# Side-chain swaps in a nanobody against a ribonuclease P protein

The site on the ribonuclease P protein component from Bacteroidota posed a mixed chemical problem. Lysine and arginine side chains lay beside a hydrophobic patch and exposed backbone groups, so a binder had to accommodate positive charge, nonpolar surface and hydrogen bonding together. All structures and outcomes here were computed predictions, with nothing measured at the bench.

Target sequence: MATFRKHEILRGKRSVSRLFENGKTVSRHPLKLVWVSCDGQGHLSPARVLISVPRKTFRKAHDRNLIKRRIREAYRQLKTSFYEELEKHTLCIDIGLIYTGKEIATYHEISQQIDKLLAMVVRHAEKGT

Starting nanobody: EVQLVESGGGLVQAGGSLRLSCAASGFTVRLNDMTWYRQAPGKEREWVAAIYTDGGTDYADSVKGRFTISRDNSKNTVYLQMNSLKPEDTAVYYCNVRIMKSIDDIDDYWGQGTQVTVSS

Predicted complex (target, then binder):
Amino acid sequence: MATFRKHEILRGKRSVSRLFENGKTVSRHPLKLVWVSCDGQGHLSPARVLISVPRKTFRKAHDRNLIKRRIREAYRQLKTSFYEELEKHTLCIDIGLIYTGKEIATYHEISQQIDKLLAMVVRHAEKGT
Amino acid sequence: EVQLVESGGGLVQAGGSLRLSCAASGFTVRLNDMTWYRQAPGKEREWVAAIYTDGGTDYADSVKGRFTISRDNSKNTVYLQMNSLKPEDTAVYYCNVRIMKSIDDIDDYWGQGTQVTVSS
């Protein structure tokens, strides 16, 4: 159904640094979302995403990869509606989805909270214009 | 130095109530998401409740409707009001704050915990 292509992924030292240094945050356990506006020049999507699962919290790579897969799949399912809202308001943003829980949350818990966080970001980004 | 000190635990009969407190120092409670976790003997630590900087709250399904997280910013303190307690709520309760140093580097701070024992 949904795809997840390379141009939708936030990467590069400068872009990641800008996200952390200038980004605003919203949280809903077990996730934190960091976001910053971009100019959209040459971008093929209205948002680019970075997914982070801290090594300090989850020492086993298998656990980190499981959480990353759940976050990535949830975002893949939710992003079409999110992109539509961003485009409707002529918004371009870079985001970071950061796992802040100590437990491995279920897909449904993760999906529910990503849905809330994405809606919150659209509202905040729209207000800042 | 970040410190979290839990208090208010004890022994209570099933159906009873307790109010836990978490006194914070070294950071401002109003500016940080705050969480409660608990750990029963032989089990992994489980998330219980969160209060966010915007005042929103979330609860684990097992405590929803019975527990209420709140804060008093003037006292730099977070509370967990626990009503209709069940023997399954028996655990050490921990207050937690996570402070982000970078996108992928988060420092985790815990209190020493306070024991809650619910007898049937």

Numbering runs sequentially along each chain, without an antibody scheme. Each design was made from, and compared with, the best one so far, called the parent.

## Ile103→Val/Asp107→Glu

Predicted affinity decreased with these CDR3 swaps. Ile103 had rested against the target's Leu19, Phe20, Leu50 and Ile98, whereas the smaller valine reached only Phe20 and Leu50. Glu107 kept the salt bridge to target Lys56, suggesting that thinner hydrophobic packing was the cost, though neither swap was tested alone.

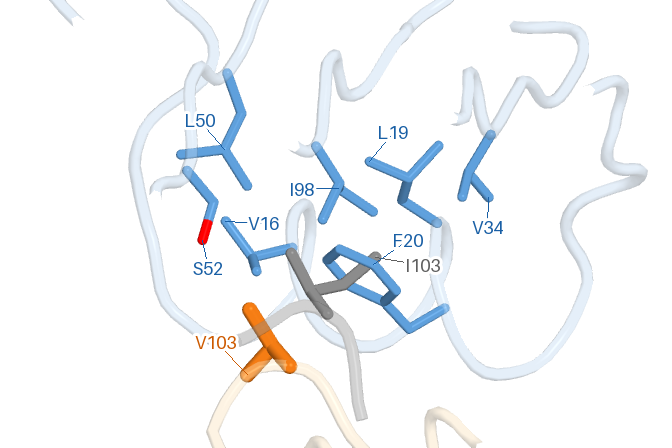
Ile103→Val near target Leu19, Phe20, Leu50 and Ile98, with the old side chain gray, the new one orange and target residues blue. Only one of the repeated predictions is pictured each time, with dashes for its possible hydrogen bonds; the text counts only contacts that most of the models share.

## Tyr52→Phe/Ser102→Tyr

Predicted binding was much weaker. In CDR2, Tyr52 had lain against target Ser27, Arg28 and His29 and hydrogen-bonded to the His29 backbone, while Ser102 in CDR3 had touched target Phe20. The variant had no reliable pose, leaving the cause unresolved.

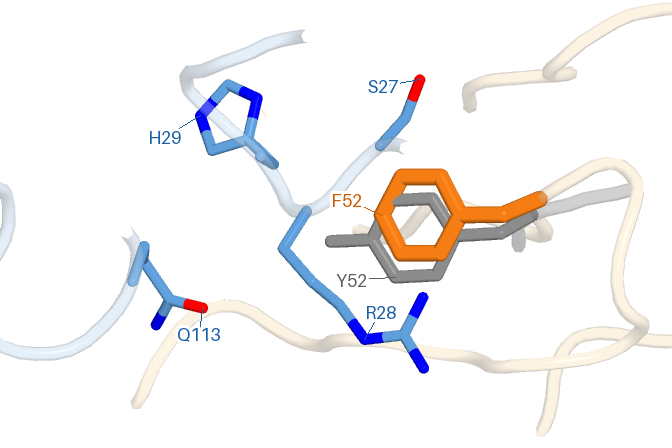
Tyr52→Phe beside target Ser27, Arg28 and His29.

## Asp105→Ser/Asp108→Glu

This CDR3 pair brought a large predicted loss. Ser105 gave up aspartate's salt bridge to target Lys56 and found no lasting partner. Glu108 still paired with target Lys102 but no longer packed against it, and binder Arg98 lost its packing against target Thr100. Either swap could have been responsible.

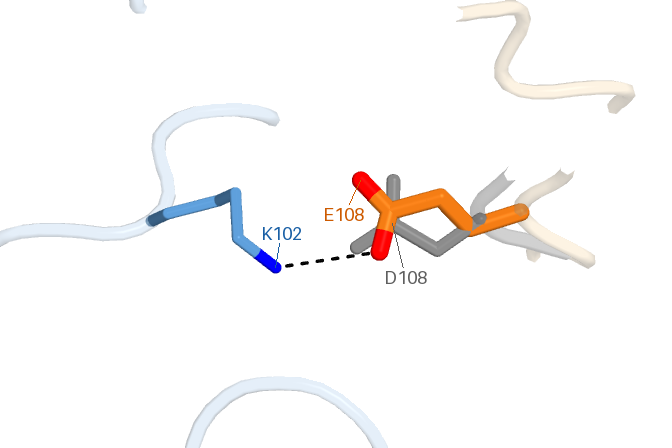
Asp108→Glu beside target Lys102.

## Tyr52→Arg

The design was far inferior by the score and could not be placed confidently. Arginine removed the ring and brought positive charge toward target Arg28, both plausible liabilities.

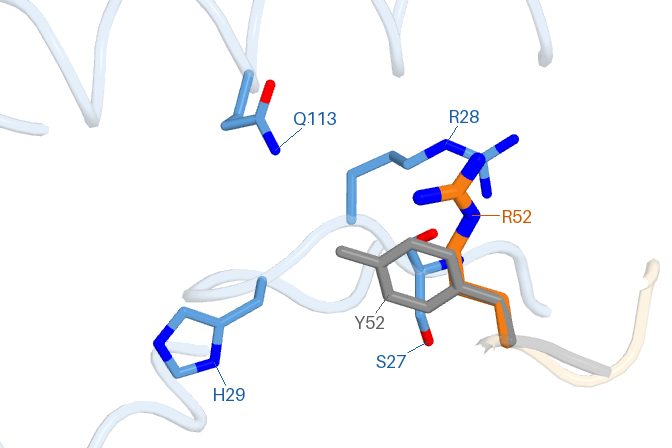
Tyr52→Arg laid onto the parent's pose near target Ser27, Arg28 and His29.

## Asp105→Phe

The swap was predicted to be tolerated, without displacing the parent. Packing against target Lys56 replaced the salt bridge to it. Lysine's hydrocarbon stem can support a ring, which may explain why phenylalanine compensated for the missing charge.

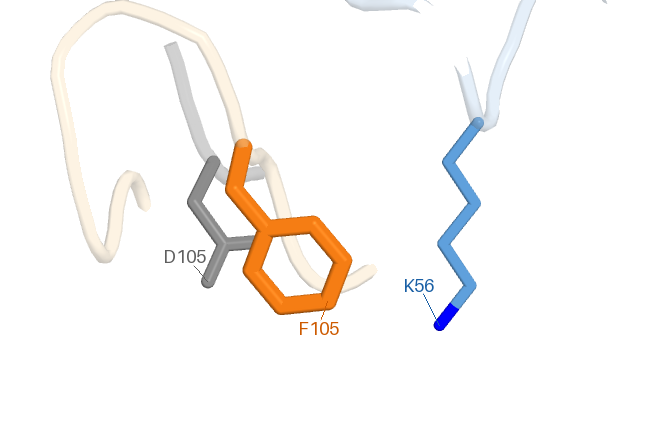
Asp105→Phe beside target Lys56.

## Tyr52→Leu/Asp107→Gln

Predicted affinity fell sharply, and no dependable pose emerged. Leucine could not make tyrosine's hydrogen bond to target His29, and neutral glutamine could not form a salt bridge with target Lys56.

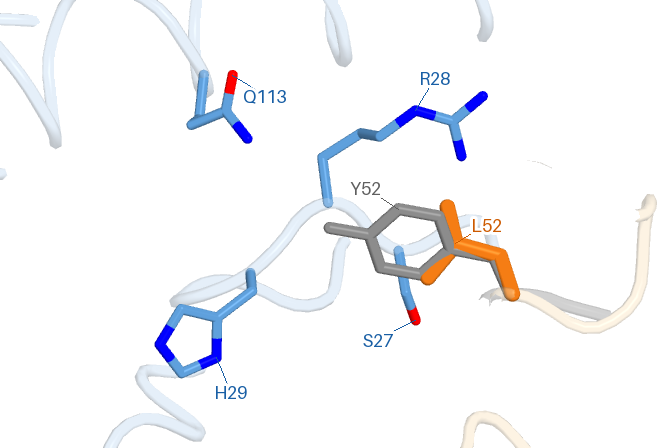
Tyr52→Leu laid onto the parent's pose near target Ser27, Arg28 and His29.

## Tyr52→Phe

On its own, this swap was predicted to be severely damaging. The ring still lay against target Ser27, Arg28 and His29, but the hydrogen bond to the His29 backbone disappeared. Because only a hydroxyl had been removed, that bond appeared crucial.

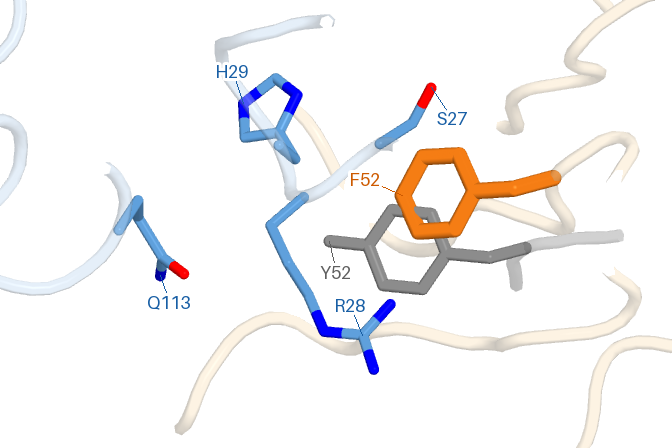
Tyr52→Phe with target Ser27, Arg28, His29 and Gln113.

## Asp104→Leu

Predicted binding was essentially unchanged, and the parent stayed. Asp104 in CDR3 had only grazed target Ser52, and leucine made no persistent contact, so little seemed to be at stake here.

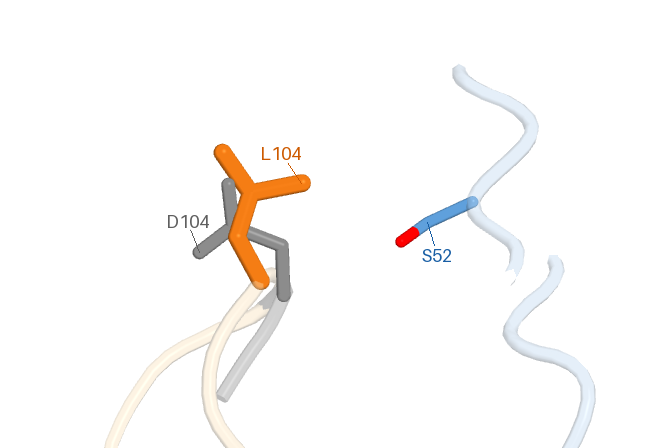
Asp104→Leu near target Ser52.

## Ser102→Gly/Ile106→Met

Predicted affinity increased, making this design the parent. Gly102 gave up serine's packing against target Phe20. Ile106 had contacted only target Pro54, whereas methionine also reached target Ile98 and Thr100. Its longer, flexible chain plausibly covered the nonpolar surface better, although glycine may also have helped by freeing the CDR3 backbone.

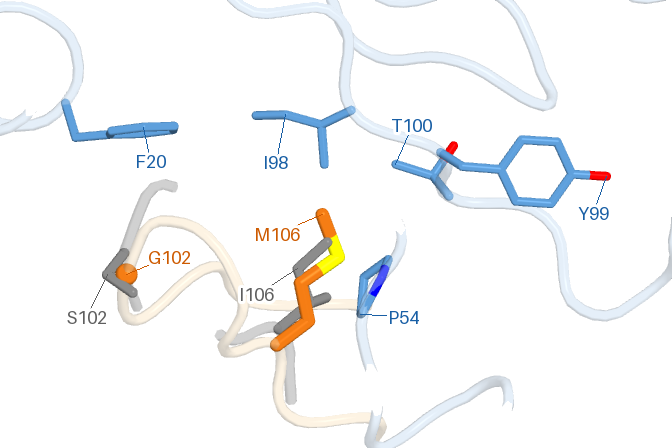
Ser102→Gly/Ile106→Met with target Phe20, Pro54, Ile98 and Thr100.

## Asp108→Trp

This swap gave a predicted gain and was carried forward. Aspartate's salt bridge to target Lys102 gave way to packing against target Thr57, Thr100, Gly101 and Lys102, plus a hydrogen bond to Thr57. A broad ring with a polar NH apparently suited this loop surface better than an exposed ion pair.

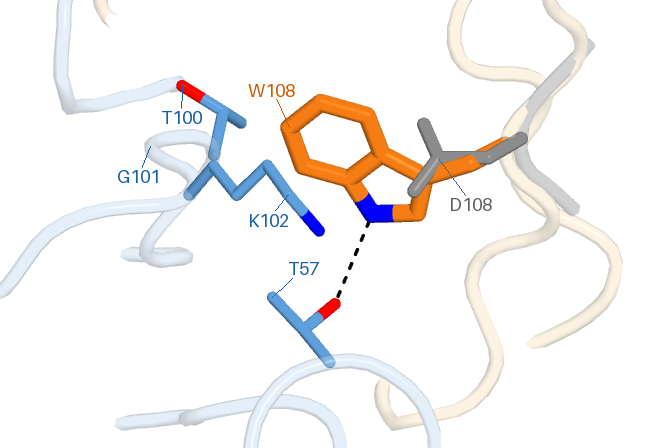
Asp108→Trp with target Thr57, Thr100, Gly101 and Lys102.

## Tyr52→Thr

Predicted binding weakened greatly, with no trustworthy pose. Threonine offered a hydroxyl, but probably on too short a side chain to reach the target's His29 backbone, and it lacked the ring that had covered target Ser27 and Arg28.

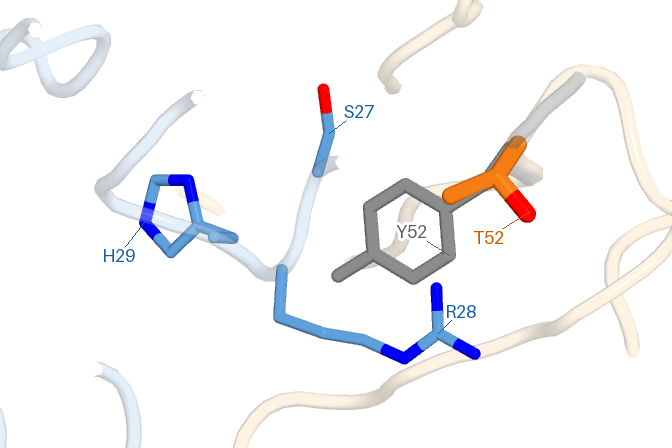
Tyr52→Thr laid onto the parent's pose near target Ser27, Arg28 and His29.

## Asp33→Glu/Met100→Leu

The pair was far inferior by the score, and its placement was uncertain. Asp33 in CDR1 had hydrogen-bonded to target Ser27 and formed a salt bridge with Lys32, while Met100 in CDR3 had fitted against target Phe20, Lys32 and Ile98. Both swaps preserved chemical character, hinting that length or shape mattered at one position or both.

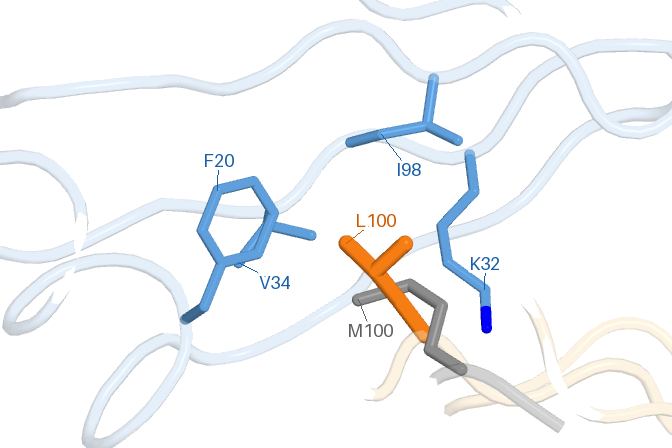
Met100→Leu near target Phe20, Lys32, Val34 and Ile98.

## Gly102→Val/Trp108→Asn

A large predicted loss followed. Val102 held no stable contact where glycine had brushed target Phe20, and Asn108 merely skimmed target Thr57, surrendering tryptophan's broad coverage. Binder Met100 also lost target Lys32, binder Ile103 lost target Leu50 and Ile98, and binder Lys101 approached the like-charged target Lys56. Together, the swaps seemed to unsettle CDR3.

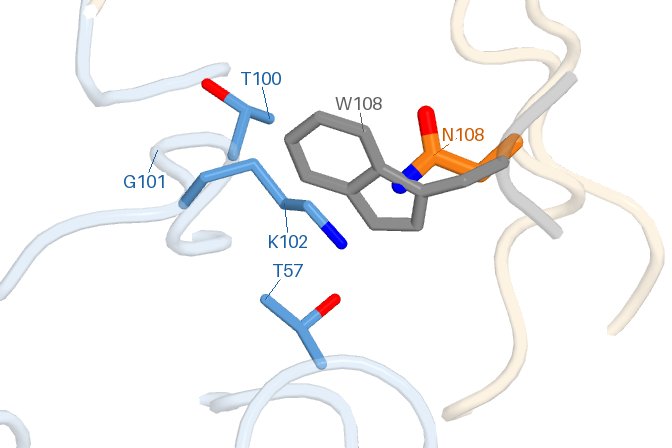
Trp108→Asn with target Thr57, Thr100, Gly101 and Lys102.

## Asp33→Tyr

Predicted affinity decreased steeply, and the complex had no well-defined pose. A bulky neutral ring could not reproduce the salt bridge to target Lys32 and may have crowded target Ser27.

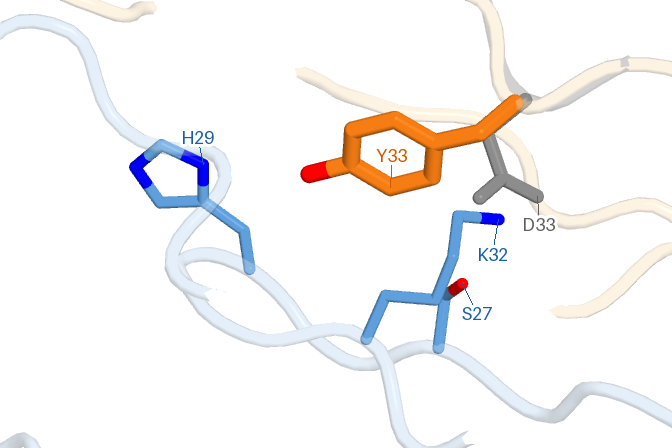
Asp33→Tyr laid onto the parent's pose near target Ser27, His29 and Lys32.

## Asp58→Glu

The design was about level by the score and was not adopted. In the parent, this CDR2 aspartate scarcely met target Arg28 and Gln113. Glutamate packed against Arg28, hydrogen-bonded to Gln113 and the target's His29 backbone, and formed a salt bridge with target Lys116. These added contacts did not explain the flat outcome.

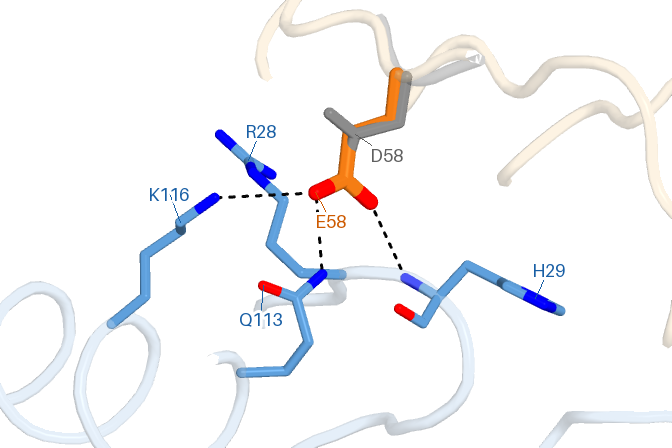
Asp58→Glu with target Arg28, His29, Gln113 and Lys116.

## Arg98→Phe/Lys101→Arg

These CDR3 swaps were predicted to be advantageous and were kept. Phe98 lost arginine's hydrogen bond to the target's Thr100 backbone, but retained the packing there and added target Lys32. Arg101 had no regular partner, much as lysine had only brushed target Phe20.

Elsewhere, the binder's framework Tyr37 gained hydrogen bonds to target Glu103 and the Lys102 backbone, and binder Met106 reached Phe20. Binder Ile103 and Asp104 lost hydrogen bonds to target Ser52, and Ile103 left target Ile98. Removing a positive charge near target lysines may have helped, but neither swap was isolated.

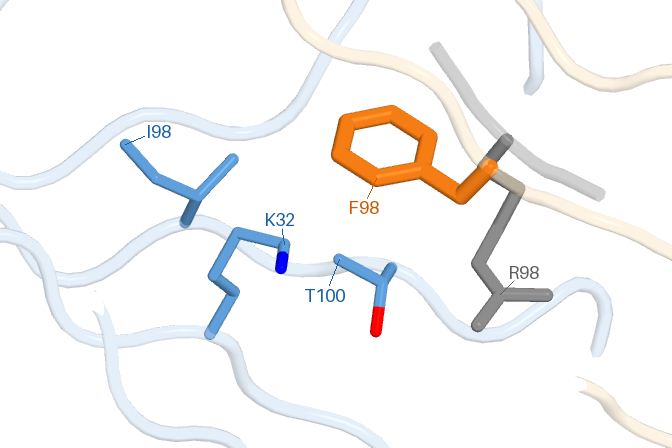
Arg98→Phe with target Lys32, Ile98 and Thr100.

## Tyr52→Leu/Met106→Leu

Predicted binding was far weaker, without a credible pose. Met106 had packed against target Phe20 and Ile98, with its backbone hydrogen-bonded to target Lys56. Since every other design lacking Tyr52 had also fared badly, the outcome said little about Leu106.

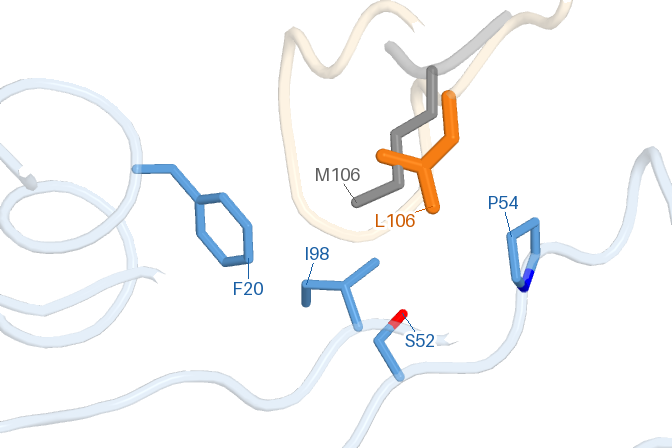
Met106→Leu near target Phe20, Ser52, Pro54 and Ile98.

## What the target wants from a binder

The best design carried Arg98→Phe/Lys101→Arg/Ser102→Gly/Ile106→Met/Asp108→Trp. It was far superior to the start by the score, with a confidently predicted interface.

Final nanobody: EVQLVESGGGLVQAGGSLRLSCAASGFTVRLNDMTWYRQAPGKEREWVAAIYTDGGTDYADSVKGRFTISRDNSKNTVYLQMNSLKPEDTAVYYCNVFIMRGIDDMDWYWGQGTQVTVSS

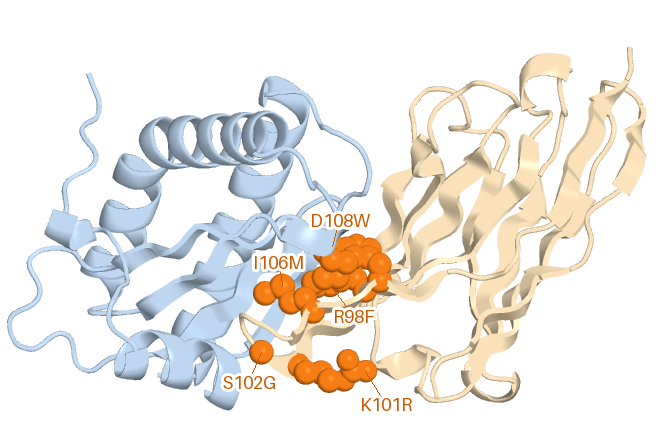
The final complex, with the target pale blue, the binder pale orange and side chains that differ from the start as orange spheres.

The predictions favored keeping binder Tyr52, whose ring and hydroxyl met the target from Ser27 to His29, and the short, acidic Asp33 facing target Ser27 and Lys32. Binder Asp54 and Asp107 paired with target Arg28 and Lys56, and framework Tyr37, Trp47 and Trp110 added aromatic contacts, though none was tested alone.

In CDR3, the predictions favored substantial nonpolar side chains: Met100, Ile103 and Met106 around target Phe20, Phe98 against target Lys32 and Thr100, and Trp108 over target Pro54, Thr57 and Thr100. Only the tryptophan's benefit was isolated. Binder positions 58, 104 and 105 each tolerated a swap.

The predictions argued against replacing Tyr52 or putting a bulky neutral residue at 33 and, less conclusively, against shrinking Ile103 or Trp108. Despite the site's positive charge, an added salt bridge did not guarantee a predicted gain.